# Tuning a nanobody against a bacterial nucleotidyl transferase domain protein

The target was a bacterial protein containing a polymerase nucleotidyl transferase domain, and the binder was a nanobody (VHH).

Target sequence: MKSILKKTLKEVVAKITKHLNPEKIILFGSYAYGKPGEDSDLDLFIVMESDERASKRRIKVSRLFWDRQMPMDFVVKTPSEVSERLAMGDPFVKKIIEKGKILYERKIN

Starting nanobody: QVQLQESGGGLVQAGGSLRLSCAASGNLDDFNAVGWYRQAPGKEREFVASIIVILGPDYADSVKGRFTISRDNAKNTVYLQMNSLKPEDTAVYYCAVSRLLFAERESDYDYWGQGTQVTVSS

The predicted pose of the binder on its target:
């Protein structure tokens, strides 16, 4: 279990960073906070700049994992969208930022 | 901000044991990985062991079965129990913390301790 999860999460980071330009990738949901069930998705929150609509961003990310062996769900927001949602008090984004597990974060240039 | 202080190093005969401690001034719960690295003279710093939240401990192949990493959350301290020490284990040992779940490279770690010398004589 842990070795498969570790391998899958490493693949997620490698593919997203290779093909996209993320600022941050965060694991959230049951894999991050609790005990995942057999039907649980691997929930991934990606922060990156984009001029595209949210649905197009999600499709672009999903295509990188067309052959995935685990169910995955992606949420893709720009840095400004994250800041806006936090300022509004969005509990979904707040929990991810506060309790999610950071898989990747771009270092300051 | 977190400050890390290693202790427990010293001189030991081959086959002996040492226990390293890493005390943190900040809250280690803010970090997903806590790890130990070591640097021998003339060599690059190398990974030794880590505790990664949700994934548990991980070890370099060269120390598996001999070293055990552990964490005491109440004391905000990480330990490295080193058994069956070899002259090749001689190095300065550093603890480090990372906000990343996979802190596999030196650049993945946010804060580092000052190091403690371990010397294993044959």
């Amino acid at each position: 279990m842990k070795s498969i999860l570790k391998k899958t999460l490493k693949e997620v980071v490698a593919k997203i960073t290779k093909h996209l330009n993320p600022e941050k990738i965060i694991l959230f949901g049951s894999y991050a906070y609790g005990k995942p069930g057999e039907d649980s998705d691997l929930d991934l929150f990606i922060v990156m700049e984009s001029d595209e609509r949210a649905s197009k961003r999600r499709i672009k990310v999903s295509r990188l994992f067309w052959d995935r062996q685990m169910p995955m769900d992606f949420v893709v927001k720009t840095p400004s969208e994250v800041s806006e949602r936090l300022a509004m008090g969005d509990p979904f984004v707040k929990k991810i930022i506060e309790k999610g597990k950071i898989l990747y974060e771009r270092k300051i240039n | 901000q977190v400050q890390l202080q290693e202790s427990g190093g010293g001189l030991v005969q081959a086959g002996g044991s040492l226990r390293l401690s890493c005390a943190a001034s900040g809250n280690l719960d803010d970090f997903n990985a806590v790890g130990w690295y070591r640097q021998a003279p003339g060599k690059e710093r190398e990974f030794v062991a880590s505790i990664i939240v949700i994934l548990g401990p991980d070890y370099a192949d060269s120390v598996k079965g001999r070293f055990t990493i552990s964490r005491d959350n109440a004391k905000n301290t990480v330990y490295l129990q080193m058994n069956s020490l070899k002259p090749e284990d001689t190095a300065v040992y550093y603890c480090a913390v990372s906000r990343l779940l996979f802190a596999e490279r030196e650049s993945d770690y946010d804060y580092w301790g000052q190091g403690t010398q371990v010397t294993v004589s044959s």

Residues are numbered sequentially along each chain, without an antibody numbering scheme. All structures and outcomes here were computed, and none was measured.

The site combined a helix, bearing target L5 and L9 among the lysines K2, K6 and K10, with a strand running from K101 to E105 and the loop residue K107.

In the starting model, the nanobody's CDR2 placed V53 against target K101 and L55 against target L5 and K6. In CDR3, L100 lay on target Y104 and E105, L101 shared a backbone hydrogen bond with target I102, and F102 rested on the helix. Binder D58, R99, E104 and D110 formed salt bridges with target K6, E105, K10 and K107, respectively.

Each design was made from, and compared with, the best one so far, called the parent. Substitutions always refer to the binder.

## L55I

Following L55I, the complex with the target was predicted to be more stable. This CDR2 residue lay against target L5 and K6 both before and after, so the contacts alone did not explain the gain. Isoleucine is as hydrophobic as leucine but branches closer to the backbone, which may have fitted the helix surface better. This design became the parent.

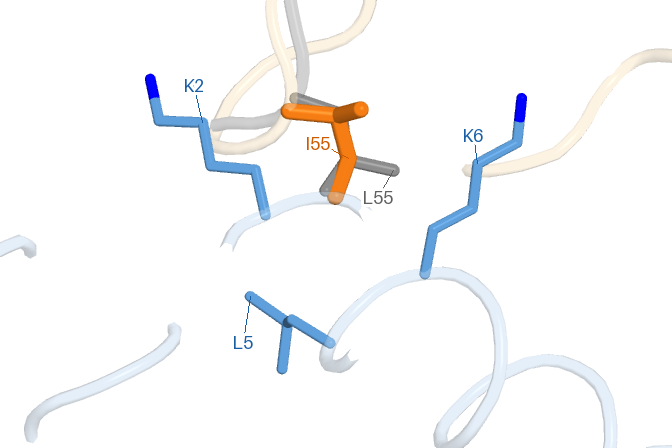
L55I beside target K2, L5 and K6, with the old side chain in gray, the new one in orange and target residues in blue. Here and below, any dashes link polar atoms that lie close in one sampled model; the description keeps to bonds found in a majority of the models.

## F102L

Introducing F102L gave no real shift in predicted binding. The CDR3 phenylalanine had covered target K6, L9 and K10, whereas leucine reached L9, K10 and L103. Binder E104 gained a salt bridge with target K6 and closer contact with K10, while I55 lost touch with target L5. These gains and losses may have cancelled, and the parent kept its phenylalanine.

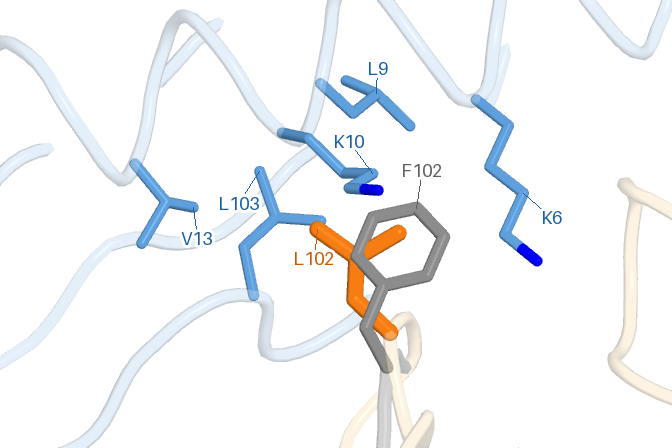
F102L with target K6, L9, K10, V13 and L103.

## I55W + L101D

The verdict on I55W + L101D was detrimental for predicted binding. The variant could not be placed reliably on the target, so its contacts were unknown. Tryptophan added bulk where I55 had met the target helix, and aspartate put a charge where L101 had leaned on target L103. Either could have been responsible, and neither was kept.

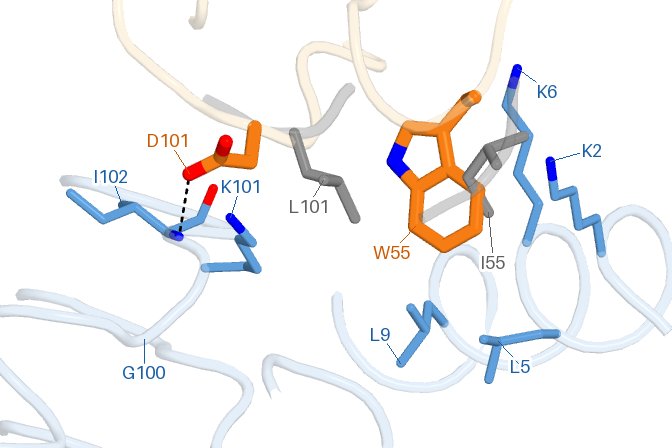
I55W + L101D near target L5, K6, L9, K101 and I102.

## F102N + S107A

Predicted affinity following F102N + S107A turned out far lower, with no dependable binding geometry. Asparagine offered a small polar group in place of the ring on target K6, L9 and K10. Alanine removed the hydroxyl of CDR3 S107, which in the parent was hydrogen-bonded to target K107. The two effects could not be separated, and the parent stood.

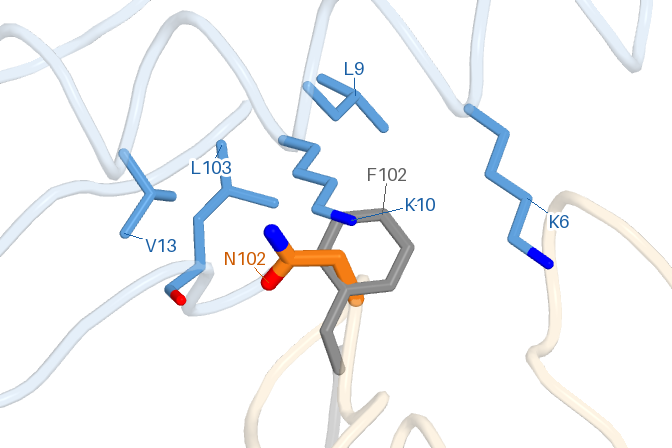
F102N with target K6, L9, K10, V13 and L103.

## I55Q

The I55Q change seemed to hurt predicted binding badly, and the model settled on no trustworthy pose. Isoleucine had offered a hydrocarbon surface to target L5 and K6. A polar amide probably suited that patch poorly, since burying it costs hydrogen bonds to water. I55 stayed.

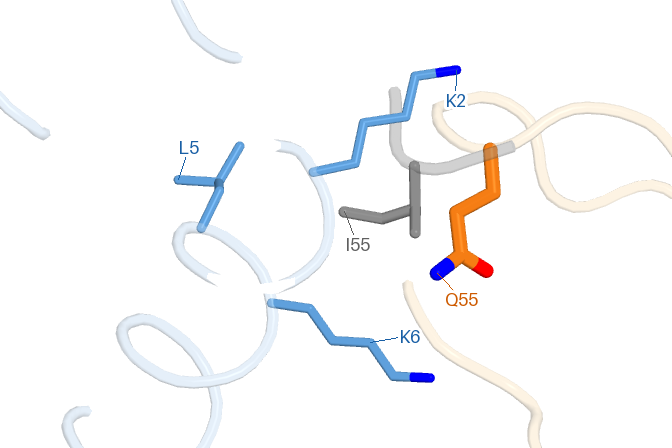
I55Q beside target K2, L5 and K6.

## R99P + F102H

Following R99P + F102H, the modelled complex was much less stable, and its arrangement was uncertain. Proline could not replace the salt bridge from R99 to target E105, and it would also constrain the CDR3 backbone. Histidine kept a ring at 102, but a smaller and more polar one for facing target L9. Either might have caused the drop, and both were discarded.

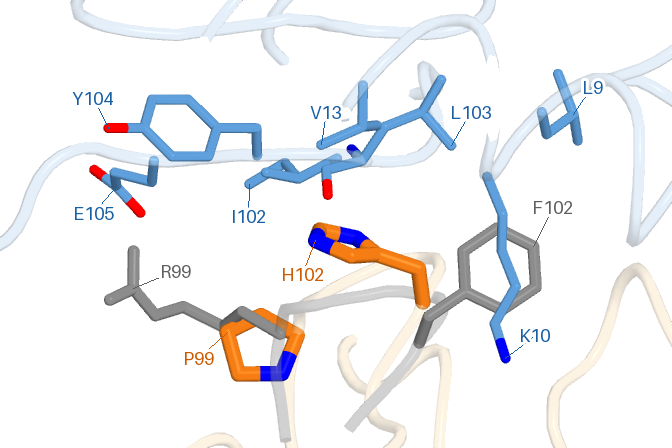
R99P + F102H laid onto the parent's pose, near target L9, K10, L103, Y104 and E105.

## L100M

Introducing L100M brought a decline in predicted binding. Both side chains rested on target Y104, so no lost contact accounted for it. Methionine is unbranched and more flexible, and it may have paid more to settle against the tyrosine. Leucine was retained.

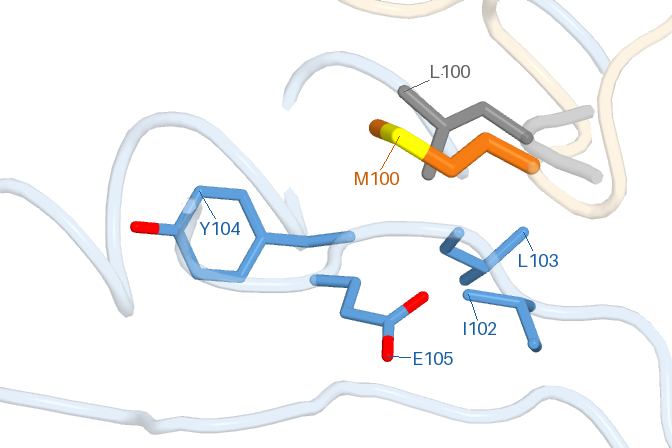
L100M with target I102, L103, Y104 and E105.

## I55E

The computed verdict on I55E was strongly detrimental, and no reliable pose emerged. Glutamate might look like a natural partner for target K6, but isoleucine had also been covering target L5. Together with I55Q, this suggested that the position needed a nonpolar surface more than a complementary charge. The parent was unchanged.

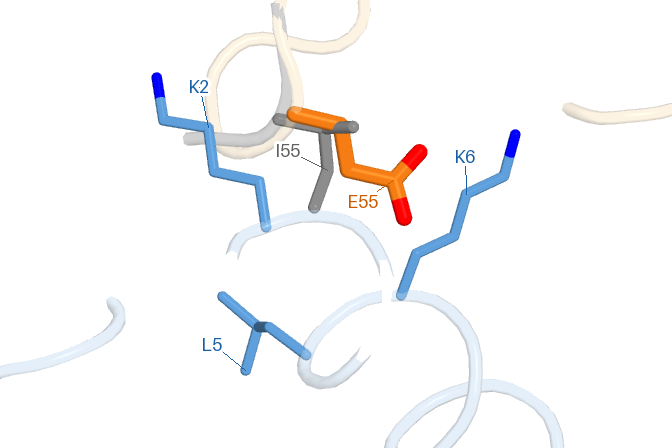
I55E laid onto the parent's pose, beside target K2, L5 and K6.

## D58E

Predicted affinity following D58E turned out higher. The CDR2 aspartate already formed a salt bridge with target K6. Glutamate kept that bridge and also lay against the lysine, so its extra methylene probably added contact without giving up the charge pairing. D58E joined L55I in the parent.

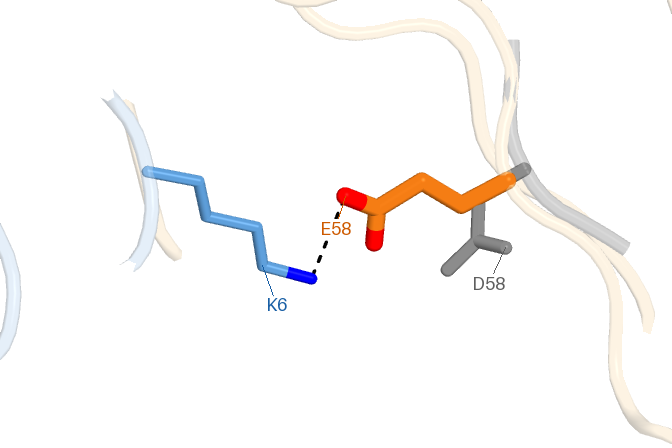
D58E with target K6.

## N32S

The N32S change seemed to help predicted binding. This CDR1 asparagine had only grazed target G100, K101 and I102, and serine grazed K101 alone. No new interaction explained the result, though a smaller residue may have eased crowding at the edge of the interface. N32S was carried forward.

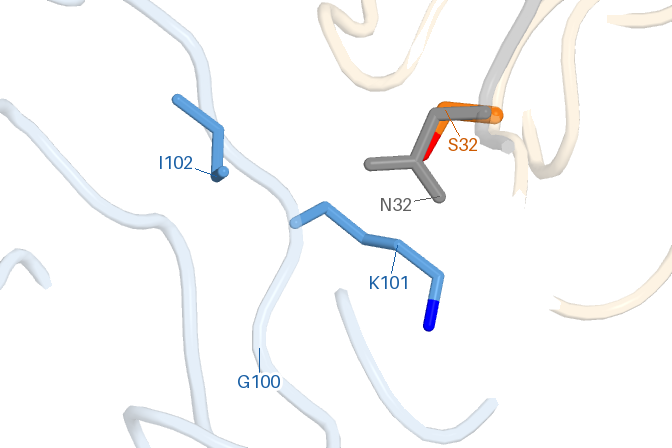
N32S near target G100, K101 and I102.

## A103P + R105E

Following A103P + R105E, the complex was computed to be more stable. Neither CDR3 position had held a steady contact with the target. Afterwards P103 still had none, and binder E105 just brushed target K107. Nearby, F102 gained contact with target L103, and S107 exchanged a backbone hydrogen bond to target K107 for a side-chain one.

Proline may have steadied the loop, and the charge reversal may have suited the lysine-rich site, but neither was tested alone. Both entered the parent.

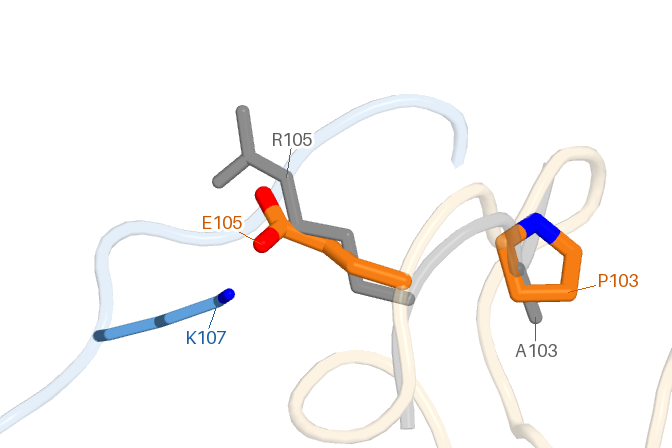
A103P + R105E with target K107.

## S107N

Introducing S107N left predicted binding about where it was. Serine had hydrogen-bonded to target K107, while asparagine made only glancing contact. That bond apparently contributed little, or its loss was offset in a way the contacts did not show. The parent kept S107.

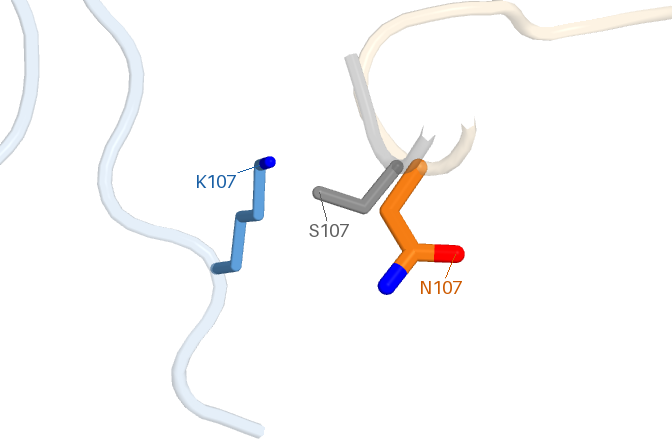
S107N with target K107.

## E104M + S107R

The verdict on E104M + S107R was detrimental for modelled binding. Methionine gave up the salt bridge to target K10, and arginine gave up the hydrogen bond to target K107, each leaving only a faint contact. Binder L101 also slipped off target K101. Removing an acid and adding a base plausibly worked against so many lysines, although the share of each was unknown. Neither was kept.

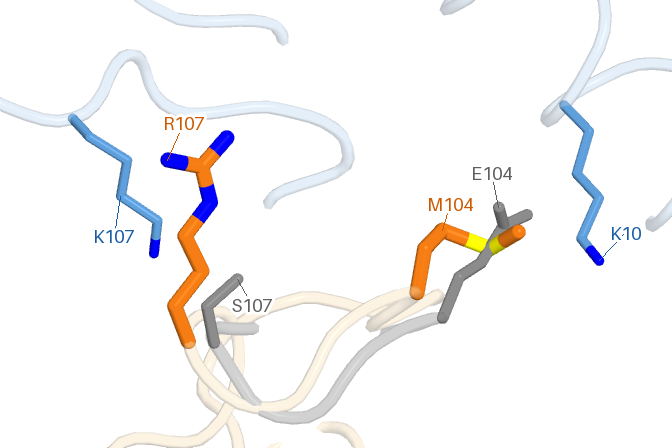
E104M + S107R with target K10 and K107.

## E58D + R99W

Predicted affinity following E58D + R99W turned out far lower. Returning to aspartate preserved the salt bridge with target K6 but lost the added contact along the lysine. Tryptophan abandoned the bridge to target E105 and scarcely reached target I102. The earlier D58E result suggested that the reversion cost something, and the lost charge pair probably added to it. The parent stood.

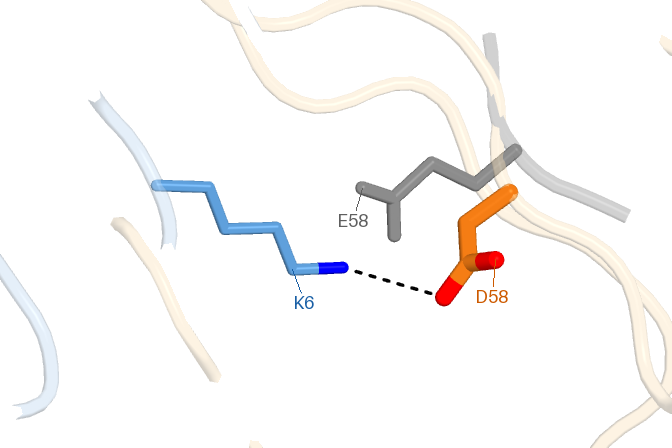
E58D with target K6.

## I54Y + L101T

The I54Y + L101T change seemed to hurt predicted binding severely. In CDR2, I54 had only skimmed target K2, L27, Y31 and A32, whereas tyrosine lay against Y31 and P36 and hydrogen-bonded to the G34 backbone. Threonine at 101 kept the backbone bond to target I102, added another bond to that backbone and still met L103, but lost K101.

Elsewhere, binder D29, D30 and R99 made new polar links to target K101, K99 and I102, respectively. Meanwhile V53, E58 and F102 lost their packing against target K101, K6 and L103, respectively. The nanobody appeared to have shifted, trading close nonpolar fit for polar bonds that did not compensate. Both substitutions were dropped.

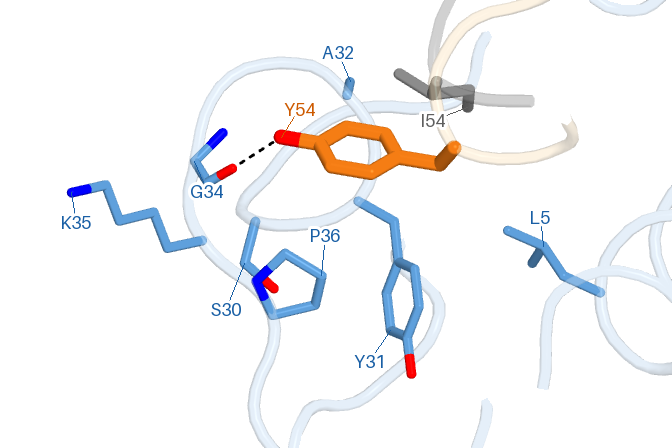
I54Y near target Y31, A32, G34 and P36.

## F102W

Following F102W, the predicted complex was far less stable. Tryptophan touched the same target residues as phenylalanine, namely K6, L9, K10 and L103, but binder E58 no longer lay against K6. Since the smaller leucine had been tolerated, the larger ring probably crowded this spot. F102 remained.

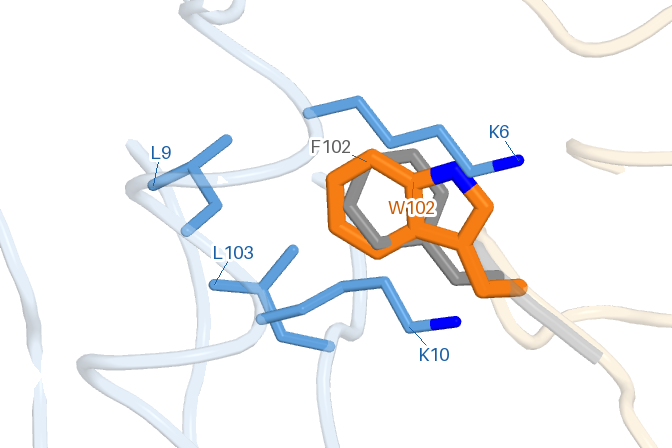
F102W with target K6, L9, K10 and L103.

## S32K + F102Y

Introducing S32K + F102Y produced a steep decline in predicted binding, with no credible pose to inspect. Lysine brought a long, positive side chain to where serine had grazed target K101. Tyrosine added a hydroxyl to a ring that had sat against target L9 and L103. Charge repulsion or a buried polar group could each have mattered, and neither substitution was kept.

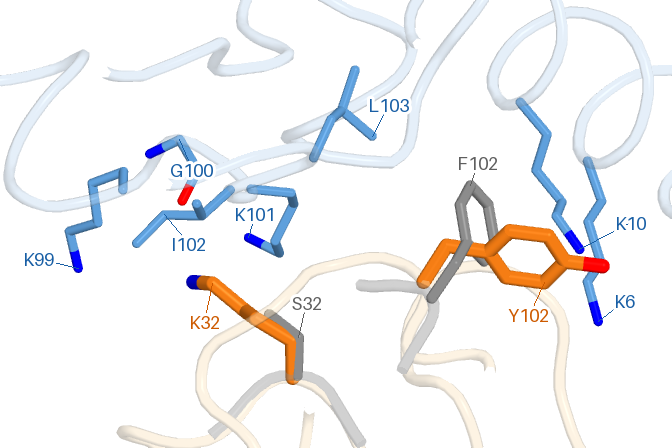
S32K + F102Y laid onto the parent's pose, near target K6, K10, K101, I102 and L103.

## The best design

The best design carried N32S + L55I + D58E + A103P + R105E. It was predicted to bind far better than the starting nanobody, and its interface was modelled with confidence.

Final sequence: QVQLQESGGGLVQAGGSLRLSCAASGNLDDFSAVGWYRQAPGKEREFVASIIVIIGPEYADSVKGRFTISRDNAKNTVYLQMNSLKPEDTAVYYCAVSRLLFPEEESDYDYWGQGTQVTVSS

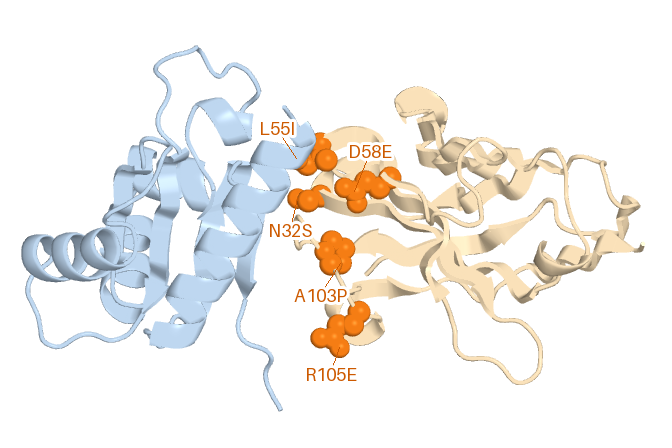
The whole final complex, with the target in pale blue, the binder in pale orange and side chains that differ from the start as orange spheres.

## What this target wants from a binder

The predictions favored a core of moderately sized hydrophobic side chains. On the target helix, that meant binder I55 against L5 and K6, and phenylalanine or leucine at 102 against L9 and K10. Along the target strand, binder V53 met K101, L100 met I102 and Y104, and L101 met K101 and L103 while bonding to the backbone of I102.

Around this core, the predictions favored complementary charges. Binder E58, E104 and D108 paired with target K6, K10 and K107, and binder R99 paired with target E105. Glutamate outperformed aspartate at binder position 58, serine outperformed asparagine at 32, and either serine or asparagine served at 107. P103 and E105 in CDR3 were supported only as a pair.

The clearest things to avoid, by these predictions, were glutamine or glutamate at 55, methionine at 100 and tryptophan at 102. Designs that put polar groups at 101 or 102, added positive charge near the target's lysines, or removed the salt bridges at 99 or 104 also fared worse, though each carried a second substitution that may have shared the blame.